# Reading an antibody interface with a TerB family protein

A tryptophan on a loop marks one edge of this site on a TerB family tellurite resistance protein from Bacteroidota. The binder is an antibody Fv. All structures and binding effects here are computed predictions that only experiments could confirm.

Target: MRDRKEILKDIILINGDLSLLEKELSPYSWDVEESLIVLKGIDFVTLFKKSIEDKVTFESLVKWANLIECRDDIDFETDVLQEYIFEIANPEINGELTRERVNEIILDLEMKIERTE

Starting Fv: VH: EVQLVQSGAEVKKPGSSVKVSCKASGGTFSNLAFSWVRQAPGQGLEWMGVIYLIYGRTDYAQKFQGRVTITADESTSTAYMELSSLRSEDTAVYYCARTVVTKKFSLIPYWGQGTLVTVSS VL: NFMLTQPHSVSESPGKTVTISCTRSSGSFGDYQVQWYQQRPGSAPTTVIYRDDKRPSGVPDRFSGSIDSSSNSASLTISGLKTEDEADYYCQSSGSGSMSMVFGGGTKLTVL

Backbone model:
């Protein structure tokens, strides 16, 4: 049985089948006192570039966003990441994700990362 | 677009149970959360509980803990709410509701049409 | 545990502006966001404002939401009132440690 943090890192980047990763995570308690991992802007950019390269479908991005949107064991590095996750998870409110929108998000996050380095 | 269609009105006797269904169309059912909210005649909205399908997790309002069971059937894209030990005070319209839950808020973008449950002797 | 308090009723003439308040008894609206729902007679509620001040697609921009931190209250403002705005309006928020929802008691808006 893998360490919980290792499973969460794979979920964050969709390094595998999300349904299997979710099942692997199921023995661990939903409630935690503190977050175990932080989703960073660079993680988000890495994942979204996979989708531009057609390695991850938009359907998988929507499932991913729903998987992580309210989990206590994952924190978000910035409020803008939380806003993007809400956008992606809820297309009935926010519209369907498009390649154009994915590229806009990548560029915005890359600019923000560059400013902090 | 998500649409929610609920089962028809029911008349029940005190002490019995009711099970209301809510069929969802649009969206990917397994990604969704669903709440049940009731409204007694002339009264306000009262949250009963939520099912978060991606985790198989439920959460119930304390007032209903032990009497309410919320379930879902992914093969039919249908959520269910069962309320047991019915009393006349349980006479209400019961709404299913597609629910968004985040760390800072929960909200309802879509409501079902409502199901009237009348509890009378 | 907390409560959301709304006026029982408000009224105003067509074309005018009305504000419906929602006061939170404990915890800050700054930490917990407010939603507003419209319920016309005989119909299910619909969302008119979410996350303090955001409108879902299809809700006219004459509906707006705001927060007043000093009074720990939220407001729904409807400008250019129309007769179809006559409805019950509910605020809703959440508390810590729960996926639960708390609704205000509702406000009946009459357009005279």

Numbering is sequential along each chain. H: and L: mark the binder's heavy and light chains, and target residues have no prefix. Each variant is built on and compared with the reference, the best design so far.

## CDR-H3 and its base

Q: H:V101 rests on C70, while H:Y110 lies against E92 and hydrogen-bonds to its backbone. What does H:V101Y/H:Y110R do?

A: The modelled interface deteriorates sharply. H:Y101 still meets C70, but H:R110 has no lasting contact. Extra bulk near C70 or the lost E92 contact could be responsible.

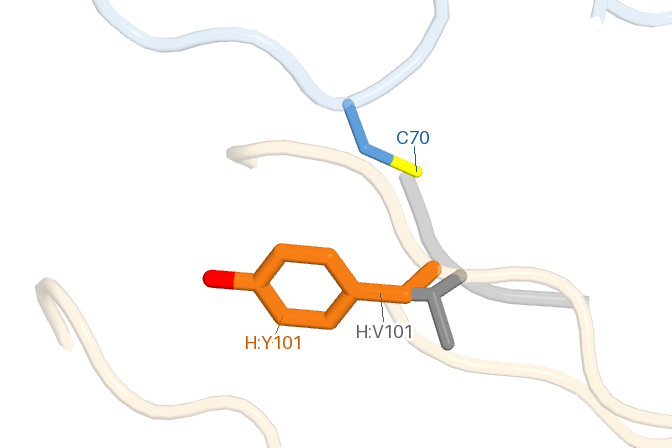
H:V101Y beside C70, with the old side chain gray, the new one orange and the target blue. Dashes in these pictures mark polar contacts in a single prediction; the text follows the consensus of the predictions, so the two can differ.

## CDR-H1 and CDR-H2 around N66

Q: H:N31 touches N66 and H:Y52 touches C70. H:Y55 contacts W30, L67 and R71, hydrogen-bonding to the L67 backbone. What follows from H:N31G/H:Y52A/H:Y55S?

A: A large deterioration in the model. H:G31 only grazes N66, H:A52 loses C70, and H:S55 keeps just W30. The small replacements probably give up too much packing, despite a new salt bridge from H:R57 to D31.

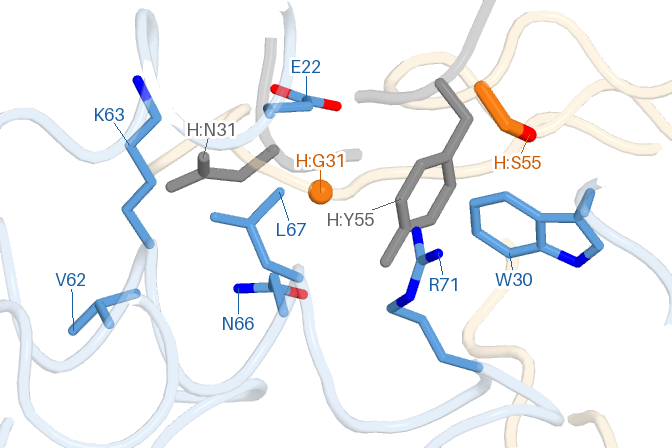
H:Y55S/H:N31G with W30, N66, L67 and R71.

Q: H:I54 sits against N66 and L67. What if its swap joins the same two at H:N31 and H:Y55, giving H:N31G/H:I54V/H:Y55S?

A: Again the modelled interface deteriorates greatly. The binder shifts, H:V54 moves to E22, and H:S55 hardly reaches W30. The original side chains likely help seat these loops on the helix.

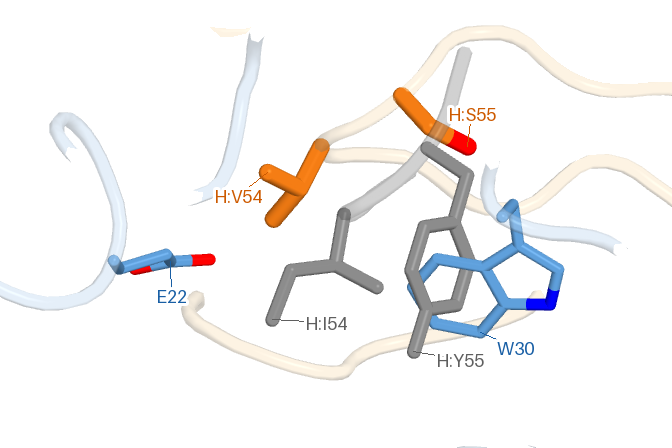
H:Y55S/H:I54V near E22 and W30, with the old binder laid onto the new pose.

## The heavy chain from K63 to I93

Q: H:N31 meets N66, H:R98 forms a hydrogen bond with N90 and a salt bridge with E92, and H:V100 contacts F86 and N90. How does H:N31L/H:R98I/H:V100I fare?

A: The modelled interface improves, and all three swaps enter the reference. H:L31 adds K63 and H:I100 adds I93, while H:I98 gives up both polar bonds. Wider nonpolar packing may outweigh bonds for which water competes, though no swap is tested alone.

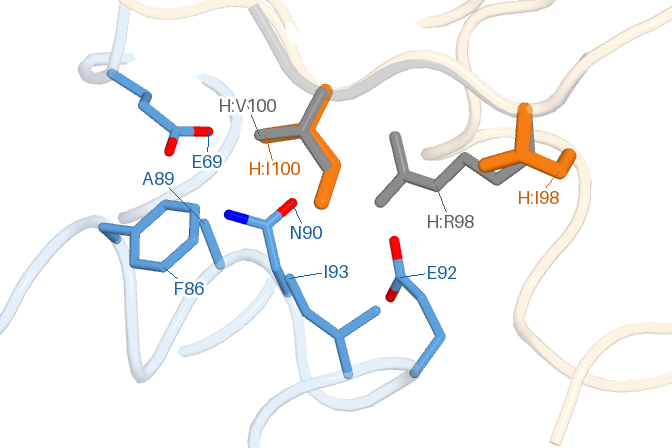
H:V100I/H:R98I with F86, N90, E92 and I93.

Q: H:L32 brushes E92, and H:I54 rests on N66 and L67. What about H:L32G/H:I54L?

A: The modelled interface deteriorates severely, and the binder can no longer be placed reliably. Glycine may loosen CDR-H1, or leucine may fit the helix poorly, but there are no dependable contacts to check.

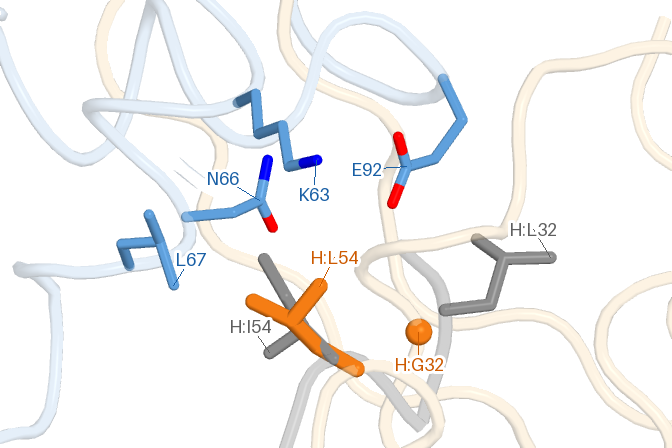
H:I54L/H:L32G laid onto the reference pose, near N66, L67 and E92.

Q: H:L31 covers K63 and N66, next to H:I54 on N66 and L67. Where does H:L31G/H:I54V lead?

A: To a steep deterioration of the modelled interface. H:G31 scarcely reaches N66, and H:V54 retains only L67. Both swaps remove carbon, probably leaving the helix less well covered.

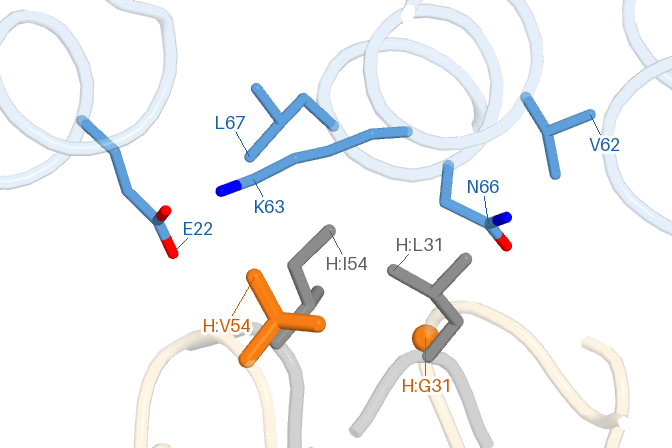
H:I54V/H:L31G with K63, N66 and L67.

Q: H:K104 skims D79 and Q82, while L:R51 forms a salt bridge with E83 and leans on F86. What does H:K104Y/L:R51K change?

A: The modelled interface holds about level, so the reference stays. H:Y104 settles against Q82, whereas L:K51 loses both partners. Gain and loss may cancel.

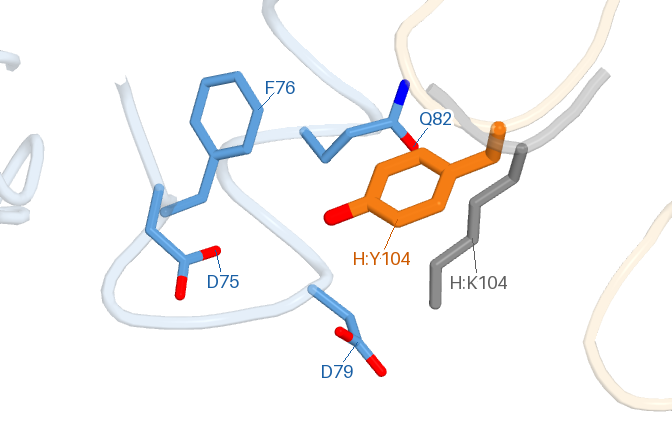
H:K104Y with D75, F76, D79 and Q82.

## CDR-H2 beside C70

Q: H:L31 contacts K63 and N66. H:Y52 touches C70 and, in this reference, hydrogen-bonds to the N66 backbone. L:G95 has no regular partner. How does H:L31G/H:Y52R/L:G95E turn out?

A: The modelled interface deteriorates heavily, leaving no trustworthy pose. Lost helix packing and two new charges are possible causes that contacts cannot confirm.

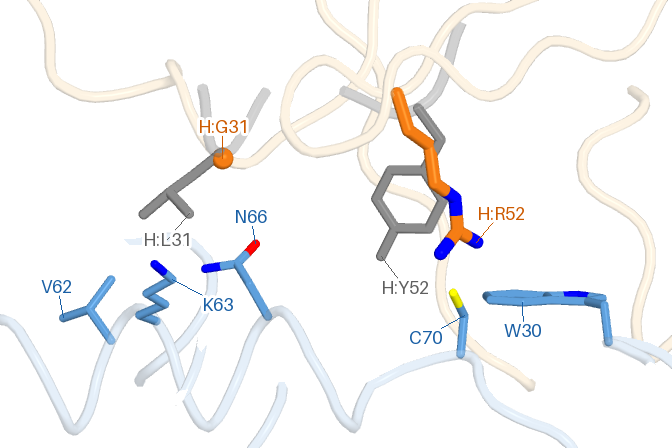
H:Y52R/H:L31G laid onto the reference pose, near W30, K63, N66 and C70.

Q: H:Y52 engages N66 and C70, and H:Y55 now spans E22, W30, L67 and R71. What happens with H:Y52R/H:Y55F?

A: The modelled interface deteriorates. H:R52 touches W30 and C70, and H:F55 keeps W30 and L67, but both hydrogen bonds to the target backbone vanish. The hydroxyl of H:Y55 may matter, or a charge may be unwelcome beside C70.

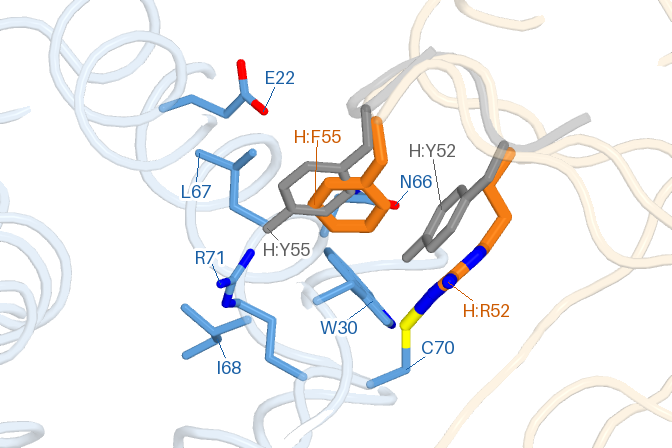
H:Y55F/H:Y52R with W30, N66, L67, C70 and R71.

Q: With H:Y52 on N66 and C70, and H:T102 on E69, what comes of H:Y52N/H:T102V?

A: The deterioration in the model is large. H:V102 adds F86, but H:N52 loses contact, H:Y55 leaves R71 and H:I100 leaves F86. A short polar residue may support CDR-H2 poorly, and the valine may disturb neighbouring packing.

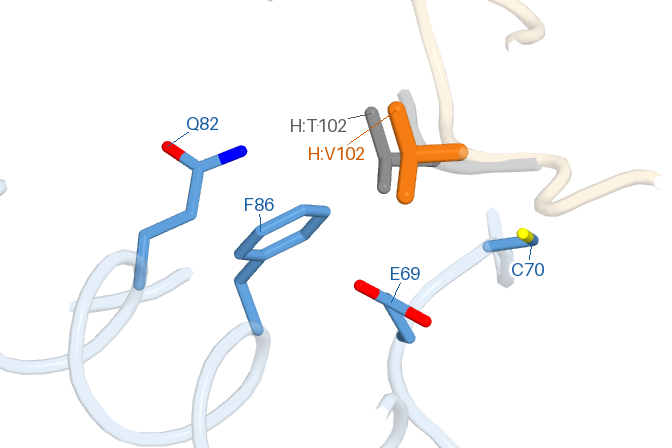
H:T102V with E69, C70, Q82 and F86.

Q: H:Y52 meets N66 and C70, H:L107 grazes I93, and L:Q33 has no stable contact. What is the effect of H:Y52V/H:L107M/L:Q33F?

A: The modelled interface is essentially unchanged, and the reference stands. Neither H:V52 nor L:F33 engages the target, but H:M107 and L:P56 reach I93. The tyrosine seems replaceable, perhaps because packing elsewhere compensates.

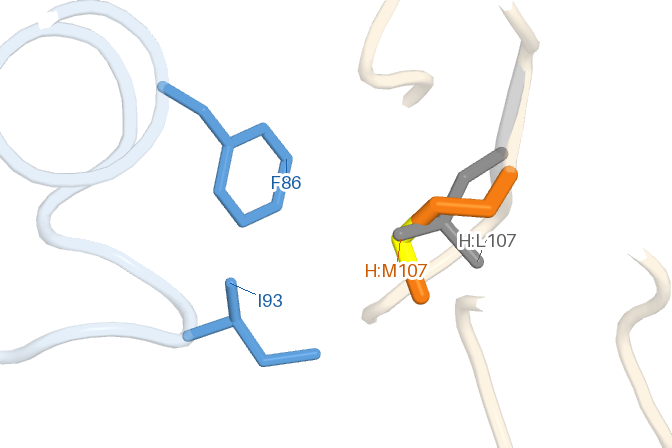
H:L107M with F86 and I93.

## CDR-H3 around E92 and I93

Q: H:Y110 hydrogen-bonds to the E92 backbone, and L:G97 lightly touches D31 and D72. How does H:Y110H/L:G97N compare?

A: It is about even in the model and is not kept. Neither new residue holds a contact, though H:T102 gains F86. The E92 bond appears dispensable, which casts suspicion on H:V101Y in the first variant.

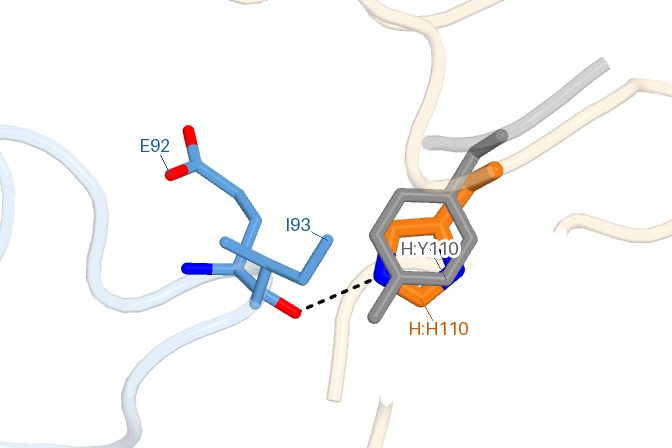
H:Y110H with E92 and I93.

Q: H:I100 lies against F86, N90 and I93. H:V101 now only skims E69 and C70, as H:L107 does I93. What does H:I100Y/H:V101R/H:L107I bring?

A: The modelled interface deteriorates strongly. H:Y100 trades F86 for a hydrogen bond to E92, H:R101 meets C70, H:I107 meets I93, and H:Y55 loses R71. The two larger side chains may crowd the centre of the site despite making contacts.

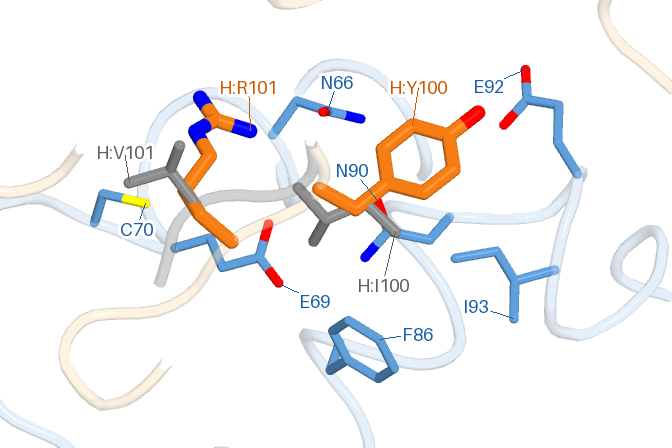
H:I100Y/H:V101R with C70, F86, N90, E92 and I93.

## The W30 and F86 sides together

Q: H:Y55 spans E22, W30, L67 and R71, H:R57 rests on W30, and H:P109 touches I93. What results from H:Y55I/H:R57W/H:P109V?

A: Here the modelled interface deteriorates. H:I55 keeps only W30 and H:W57 finds no partner, while H:V109 adds E92. The losses in CDR-H2 probably dominate.

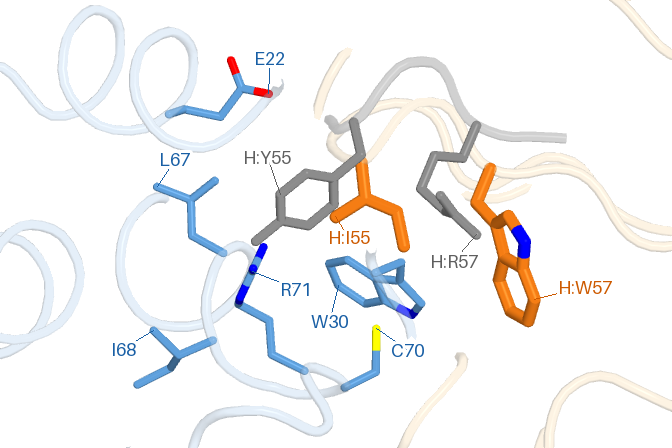
H:Y55I/H:R57W with E22, W30, L67 and R71.

Q: H:L31 covers K63 and N66, H:Y55 bonds to the L67 backbone, and L:R51 pairs with E83. What about H:L31M/H:Y55R/L:R51Y?

A: A severe deterioration follows, with no reliable modelled pose. Three contact points change together, so the cause is unresolved, although arginine near R71 could be repelled.

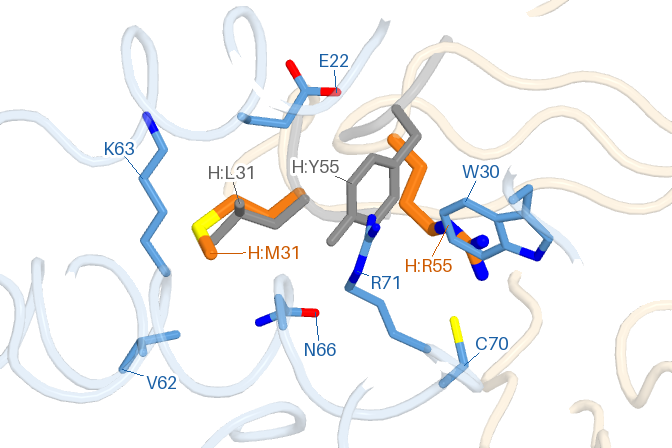
H:Y55R/H:L31M laid onto the reference pose, near W30, K63, N66 and R71.

Q: H:Y52 touches C70 and bonds to the N66 backbone, while H:P109 sits on I93. What does H:Y52L/H:P109V do?

A: The modelled interface improves, making this the reference. H:L52 keeps C70 without the hydrogen bond, and H:V109 covers both E92 and I93. H:K103 exchanges its bond to the R71 backbone for a backbone-to-backbone bond with E69, and H:K104 hydrogen-bonds to Q82. Aliphatic packing may let CDR-H3 settle differently, but neither swap can be credited alone.

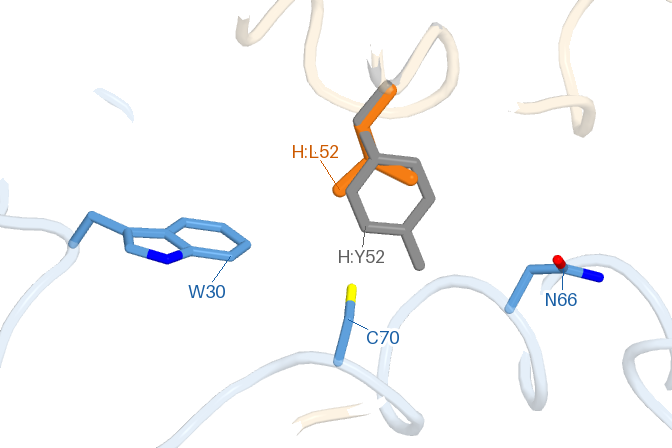
H:Y52L with W30, N66 and C70.

## The whole interface

The best design carries H:N31L/H:Y52L/H:R98I/H:V100I/H:P109V. Its modelled interface improves greatly on the start and is predicted with confidence.

Final Fv: VH: EVQLVQSGAEVKKPGSSVKVSCKASGGTFSLLAFSWVRQAPGQGLEWMGVILLIYGRTDYAQKFQGRVTITADESTSTAYMELSSLRSEDTAVYYCAITIVTKKFSLIVYWGQGTLVTVSS VL: NFMLTQPHSVSESPGKTVTISCTRSSGSFGDYQVQWYQQRPGSAPTTVIYRDDKRPSGVPDRFSGSIDSSSNSASLTISGLKTEDEADYYCQSSGSGSMSMVFGGGTKLTVL

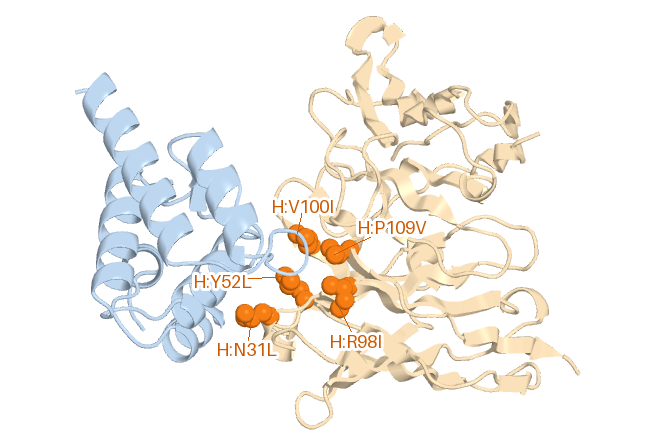
The final complex, with the target pale blue, the binder pale orange and the changed side chains as orange spheres.

Along K63 to C70, the predictions favor substantial aliphatic side chains: H:L31, H:L52 and H:I54. They also favor H:Y55, which lies among W30, L67 and R71 and hydrogen-bonds to the backbone. Every variant replacing it deteriorates, though always alongside other swaps.

Around F86 and I93, they favor nonpolar cover from H:I100, H:F105, H:V109 and L:Y50. Positive side chains complete the modelled interface, with H:K103 at D75, H:K104 at Q82 and L:R51 at E83.

The predictions weigh against combinations that put glycine at H:31 or H:32, alanine, asparagine or arginine at H:52, or bulky residues at H:100 and H:101. They favor well-fitted packing over keeping every polar bond.